Student: The target is a bacterial 2Fe-2S iron-sulfur cluster binding domain-containing protein. The site is mostly loops, mixing exposed backbone, acidic side chains and hydrophobic patches. How does a 94-residue helical minibinder satisfy the polar groups while covering the greasy ones?

The target sequence: MALVLLKDDQISVKASVGTTMRKVAQATGASMEFGCRVGDCATCVATVERGMEYLSPLTEKERKAMSLIENADEKMRLMCQCSVISEEGEIEISYIHSC

The starting binder: SMRNEMRRLVREIIERKNIALRYISRLEAMPGLSPEKRRIVRALKREVKEISRKKKRYAAEFNRSPATAGLMIRKMKSLIRALKIFIQILKKLQ

Co-folded model of the target and the binder:
Amino acid sequence: MALVLLKDDQISVKASVGTTMRKVAQATGASMEFGCRVGDCATCVATVERGMEYLSPLTEKERKAMSLIENADEKMRLMCQCSVISEEGEIEISYIHSC
Amino acid sequence: SMRNEMRRLVREIIERKNIALRYISRLEAMPGLSPEKRRIVRALKREVKEISRKKKRYAAEFNRSPATAGLMIRKMKSLIRALKIFIQILKKLQ
Repeated sequence: MALVLLKDDQISVKASVGTTMRKVAQATGASMEFGCRVGDCATCVATVERGMEYLSPLTEKERKAMSLIENADEKMRLMCQCSVISEEGEIEISYIHSC
Repeated sequence: SMRNEMRRLVREIIERKNIALRYISRLEAMPGLSPEKRRIVRALKREVKEISRKKKRYAAEFNRSPATAGLMIRKMKSLIRALKIFIQILKKLQ
């Protein structure tokens, strides 16, 4: 199982292949927020600090949504569109607005 | 203090929500907006309304339970990030 690090809540949890990041966040009670879950709203945008190679690739719908976000970088993903694809590795995610 | 921080976060959510709603109202009044853009505006309007409900719920839980106060603050920060992104998207649709 891959190790998922939810940085802002200091949560570490193992997730099997096929587990979505929404499921990980809900199961752990993390402070990550979700909305439409179909890629329209971007409520679930988060930064994959490391371990992007262990997550499912960008969808075309996700790419279109990201094009509407000013200053979006390569590490930003919609968490509702991400699932674990590796039996091993570490995935570090941050999602809290820095004040 | 955490109470001062929560008050600040609530004020910011209200302010950004109002900004997002102003953009939404302008876009809803535009006669030539494409169906795809109208779908996005409708989705964001629903999400802004949901954020209002979440803000109320999280503020109430903060007041009720010291054990979850830190978690409620982090949830409020996540709502603010969502609203900032919504405003960027709405600006791009104009």

Tutor: We can compare a ranked series of variants, each against the running best. All the structures and binding outcomes are computed predictions, not observations.

Student: After R39L/R81Y, how well does the starting design bind?

Tutor: Probably less well, the prediction says. Binder Arg81, on helix 3, hydrogen-bonds to the backbone of target Thr43, Val45 and Tyr95. Tyrosine rests against target Val45 and His97 without those bonds. Binder position 39 makes little contact either way, so I suspect position 81, though the pair doesn't isolate it.

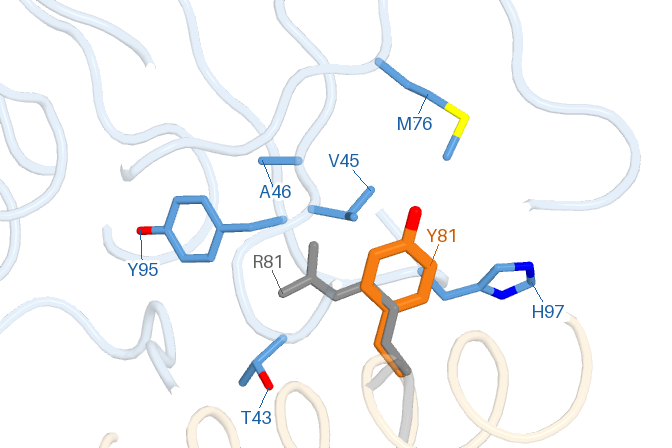
R81Y near target Thr43, Val45, Tyr95 and His97, with the old side chain gray, the new one orange and target residues blue. In every panel, a dashed line is a polar contact in that particular model; the text counts only contacts that most of the models share.

Student: Can I make K77T/R81W without losing binding?

Tutor: No, binding is expected to drop. Binder Thr77 touches target Ile96 as the lysine does. Binder Trp81 hydrogen-bonds to target His97 but gives up arginine's backbone bonds, which may be the costly trade.

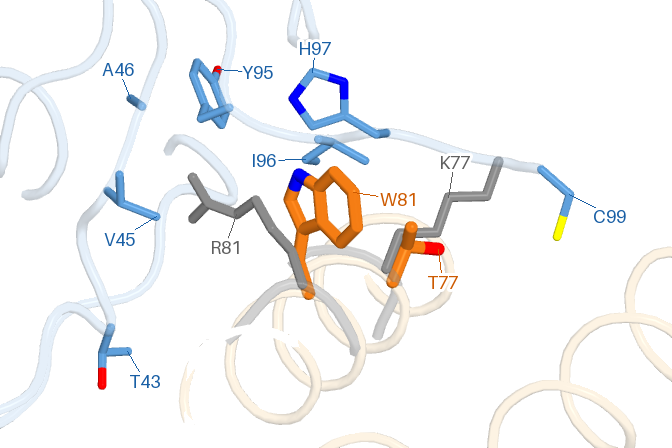
K77T/R81W with target Thr43, Val45, Tyr95, Ile96 and His97.

Student: Can you tell me whether K75G damages the interface?

Tutor: Yes, predicted binding suffers badly. Binder Lys75, on helix 3, lies against target Ser31 and forms a salt bridge with target Glu33. Glycine has no side chain for either job and tends to destabilize helices. That explanation is an inference, since the variant cannot be placed reliably on the target.

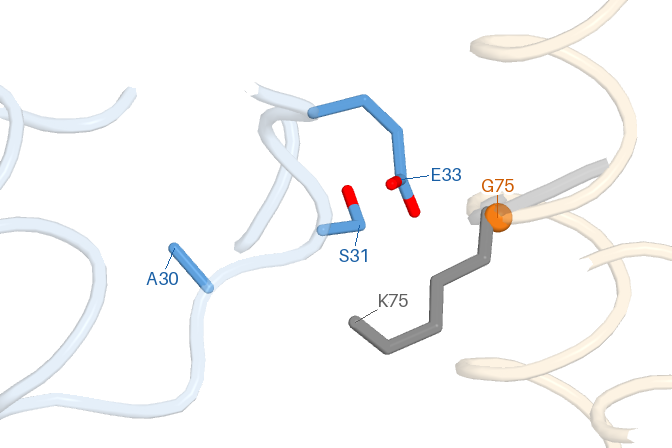
K75G laid onto the earlier design's pose, beside target Ala30, Ser31 and Glu33.

Student: Does I40Y/Q88R make a better or a worse binder?

Tutor: Neither; it is predicted to stay comparable. On helix 2, binder Tyr40 settles against target Asp40 and Leu68, which isoleucine only grazes. Binder Arg88 keeps glutamine's bond to the backbone of target Glu70 but loses its packing there. The starting design remains the running best.

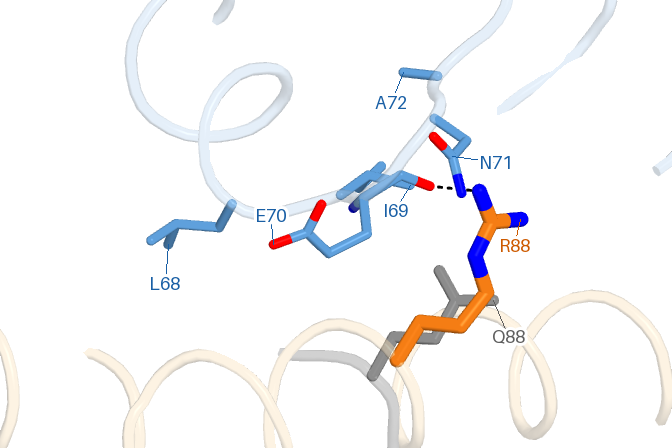
Q88R with target Leu68, Ile69 and Glu70.

Student: Does K54W/R81I hurt or help?

Tutor: It hurts greatly in the prediction, leaving no trustworthy pose. Binder Lys54, on helix 2, pairs with target Glu33 and bonds to the backbone of target Phe34. Hydrophobic replacements for it and binder Arg81 presumably remove two polar anchors, but I can't divide the blame.

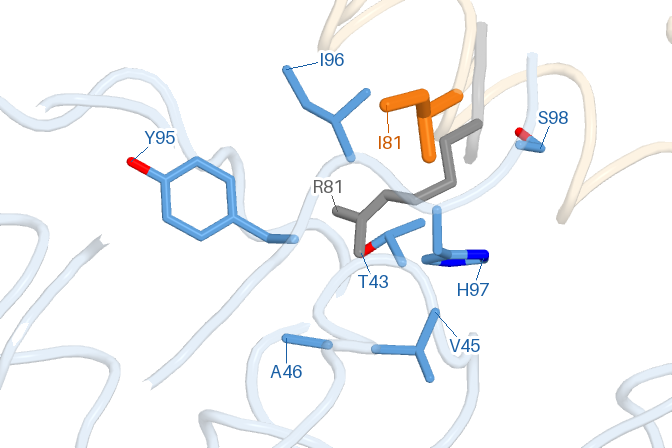
R81I with target Thr43, Val45, Tyr95 and His97.

Student: Is the binder improved by R81F alone?

Tutor: It appears not; modelled binding worsens. The ring contacts target Val45 and His97 but cannot donate hydrogen bonds. This step isolates binder position 81 and suggests that packing is no substitute for arginine's bonds to the target backbone.

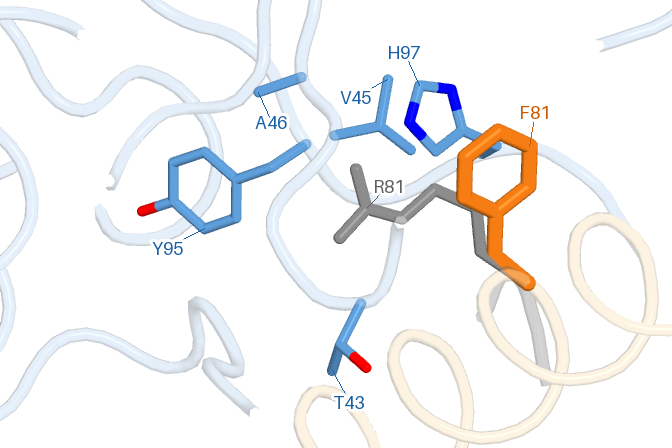
R81F with target Thr43, Val45, Tyr95 and His97.

Student: How well does it bind after K75R?

Tutor: Better than before, by prediction, so this becomes the running best. Binder Arg75 keeps lysine's contacts with target Ser31 and Glu33 and adds a hydrogen bond to the backbone of target Ala30. Its longer, forked side chain plausibly reaches more of this loop while preserving the charge.

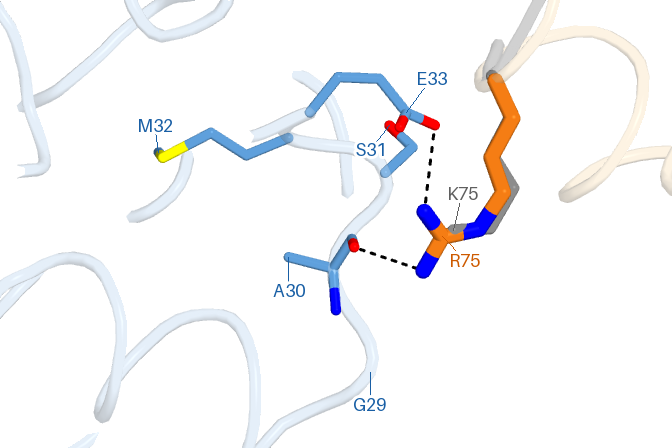
K75R with target Ala30, Ser31 and Glu33.

Student: Can I add I89F without losing binding?

Tutor: No, computed binding drops sharply. Binder Ile89, late in helix 3, nestles against target Leu68 and Ile69. Phenylalanine keeps target Leu68 and reaches Cys41, Ala42 and Ala65, but both it and binder Ile85 lose target Ile69. The bulkier ring seems to disturb the fit of this hydrophobic patch.

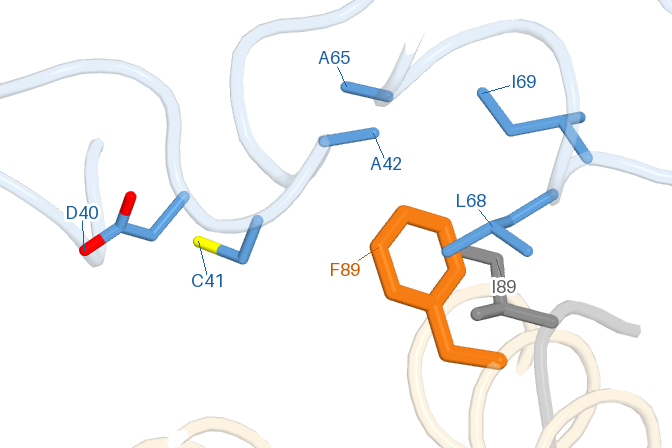
I89F with target Cys41, Ala42, Ala65, Leu68 and Ile69.

Student: Would A82G damage the interface?

Tutor: Yes, binding is predicted to suffer. The methyl group of binder Ala82 sits against target Thr43, whereas glycine makes no lasting contact. Lost packing and a more flexible helix 3 could both contribute.

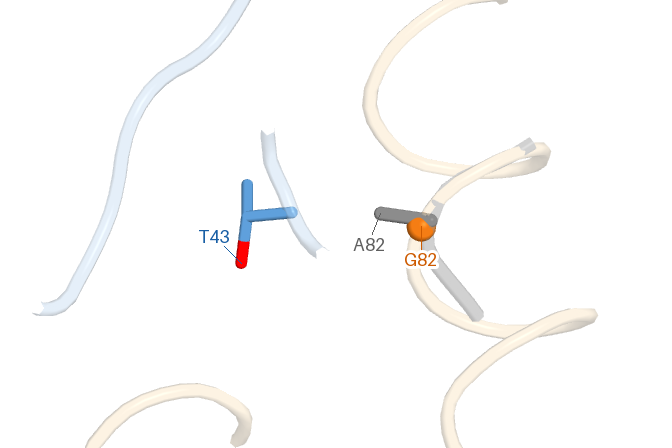
A82G beside target Thr43.

Student: Would you judge the binder better or worse with Y58W?

Tutor: Worse, as modelled. Binder Tyr58, on helix 2, both touches and hydrogen-bonds to target Glu33; tryptophan only touches it. Binder Arg75 also loses its bonds to target Ala30 and Glu33, so the larger ring may upset the polar network around that carboxylate.

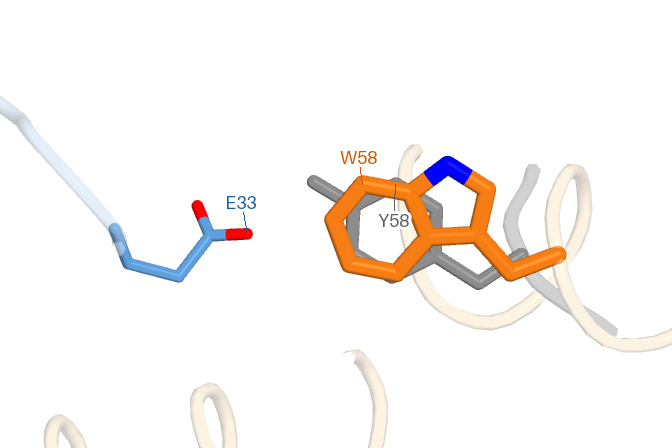
Y58W beside target Glu33.

Student: Tell me whether K92D hurts or helps.

Tutor: It is predicted to hurt severely. Binder Lys92, near the end of helix 3, leans on target Leu68. Aspartate loses that contact and puts a negative charge near target Glu70. Repulsion is a likely cause, and binder Leu44 and Ile85 lose packing contacts too.

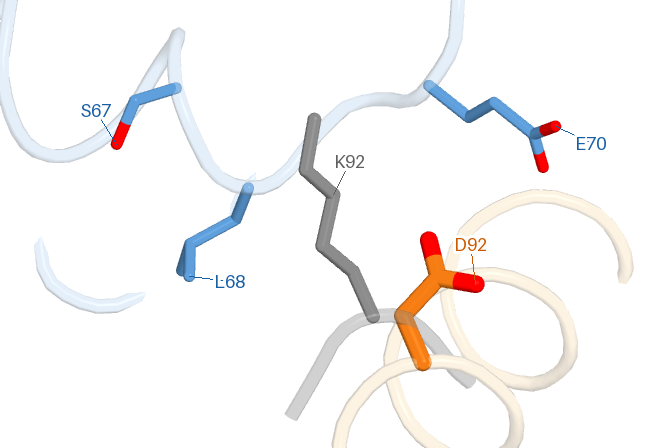
K92D with target Ser67, Leu68 and Glu70.

Student: With Arg75 now in the binder, is it improved by R81F?

Tutor: Apparently not; predicted binding worsens again. Phenylalanine retains contact with target Val45 and His97 but forfeits the backbone bonds to target Val45 and Tyr95. An arginine elsewhere on the helix doesn't seem to compensate.

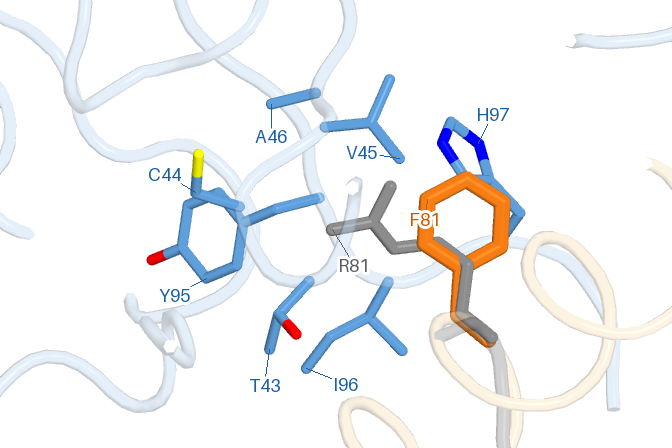
R81F with target Val45, Tyr95, Ile96 and His97.

Student: After F86H, how well does it bind?

Tutor: Probably better, according to the prediction, and the change joins K75R in the running best. Binder Phe86, on helix 3, simply rests on target Thr43. Histidine hydrogen-bonds to that threonine and to the backbone of target Cys41. A smaller, polar ring seems to suit a loop offering hydrogen-bond partners.

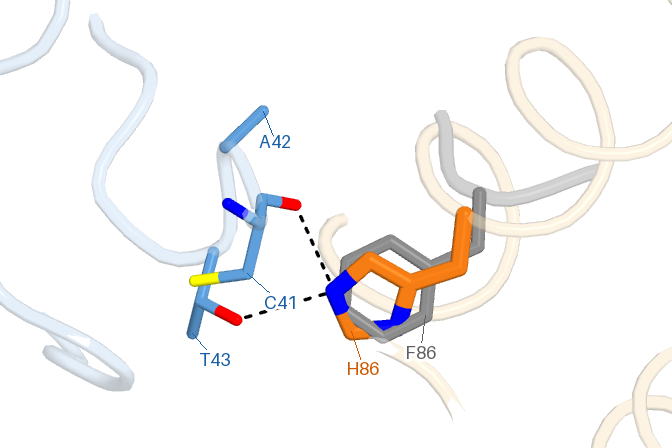
F86H with target Cys41, Ala42 and Thr43.

Student: Could I order E12K/I80A and expect to keep binding?

Tutor: Yes, binding is expected to improve, and both changes carry forward. Neither original residue has a steady target contact, and binder Lys12 and Ala80 merely brush the target's terminal Cys99. However, binder Arg16 now bonds to that residue's backbone, and binder Lys77 and Arg81 close against it. Less bulk on helix 3 and more positive charge on helix 1 may accommodate the target's tail, though neither change earns separate credit. The gain comes despite binder Arg75 losing its bonds to target Ala30 and Glu33.

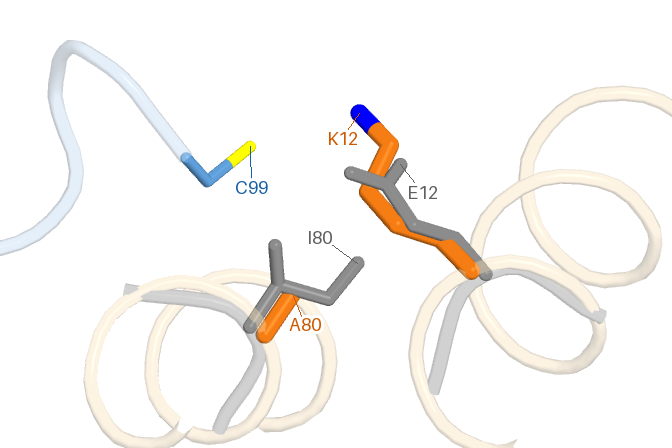
E12K/I80A with target Cys99.

Student: Can you say whether K54R/Y58H damages the interface?

Tutor: No, predicted binding holds about level, so the running best stands. Binder Arg54 keeps lysine's salt bridge to target Glu33 and its backbone bond to target Phe34. Binder His58 loses tyrosine's packing but, unlike tryptophan, keeps the hydrogen bond to target Glu33. Preserving those polar roles may be enough. Binder Arg75 also regains its lost bonds, with no net benefit.

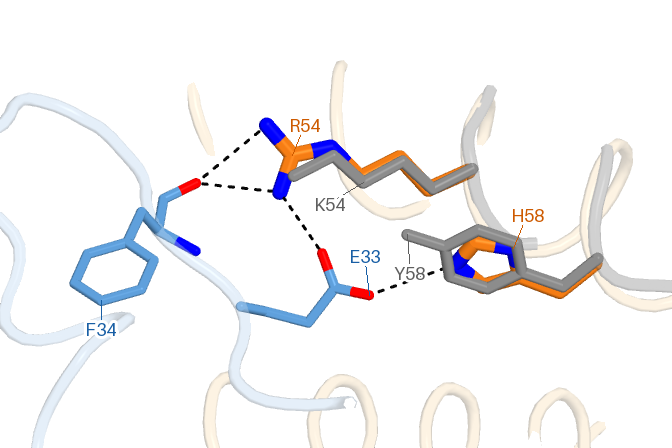
K54R/Y58H with target Glu33 and Phe34.

Student: Does E47Q turn it into a better or a worse binder?

Tutor: Neither; computed binding is comparable, and the change isn't kept. Like glutamate, binder Gln47 on helix 2 lies against target Gly35 and Cys41, but it lacks the bond to the backbone of target Cys36. That bond and the charge appear dispensable.

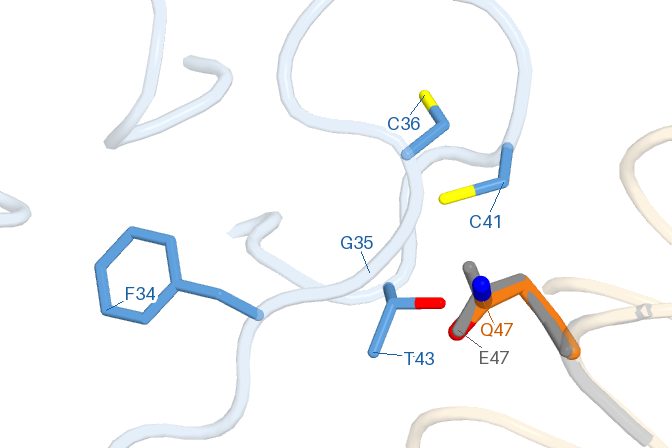
E47Q with target Gly35, Cys36 and Cys41.

Student: Does T68I hurt or help?

Tutor: Neither, in the prediction. Binder position 68 sits in a loop and has no persistent target contact as threonine or isoleucine, which probably explains the indifference. The running best is unchanged.

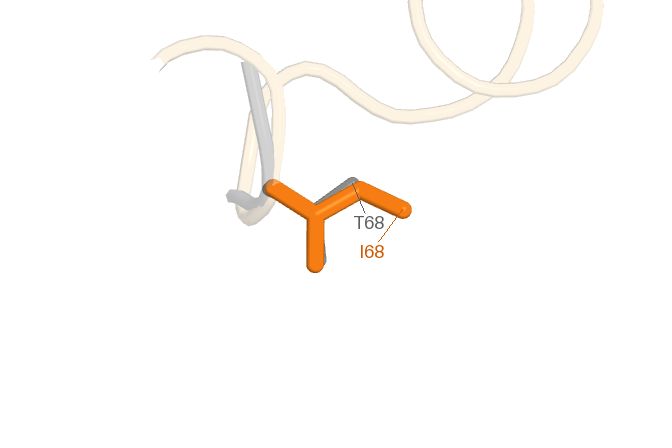
T68I, with no target residue close enough to be drawn.

Student: Which design comes out best overall?

Tutor: The one carrying E12K/K75R/I80A/F86H. It is predicted to bind far better than the start, with a confidently modelled interface.

Its sequence: SMRNEMRRLVRKIIERKNIALRYISRLEAMPGLSPEKRRIVRALKREVKEISRKKKRYAAEFNRSPATAGLMIRRMKSLARALKIHIQILKKLQ

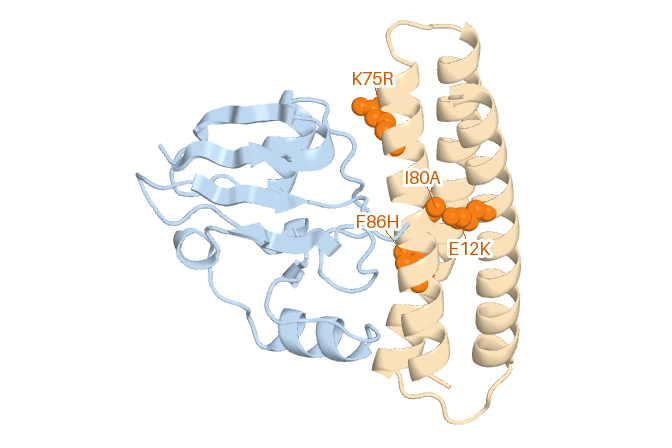
The whole final complex, with the target pale blue, the binder pale orange and side chains that differ from the start as orange spheres.

Student: So what does this target want from a binder?

Tutor: The predictions favor side chains that hydrogen-bond to its exposed backbone. On the binder, that means Arg81 facing target Val45 and Tyr95, His86 facing target Cys41, and Arg75 reaching target Ala30 or, in the final design, Gly29. Around target Glu33, they favor a basic residue at binder position 54 and a hydrogen-bonding ring, tyrosine or histidine, at 58.

They also favor compact packing, with binder Ala82 on target Thr43 and binder Ile85 and Ile89 on the patch around target Ile69. Binder Lys12 and Ala80, taken together, suit the target's tail.

In the binder, they argue against aromatic rings at 81, glycine at 75 or 82, tryptophan at 58, phenylalanine at 89, and a negative charge at 92, beside target Glu70.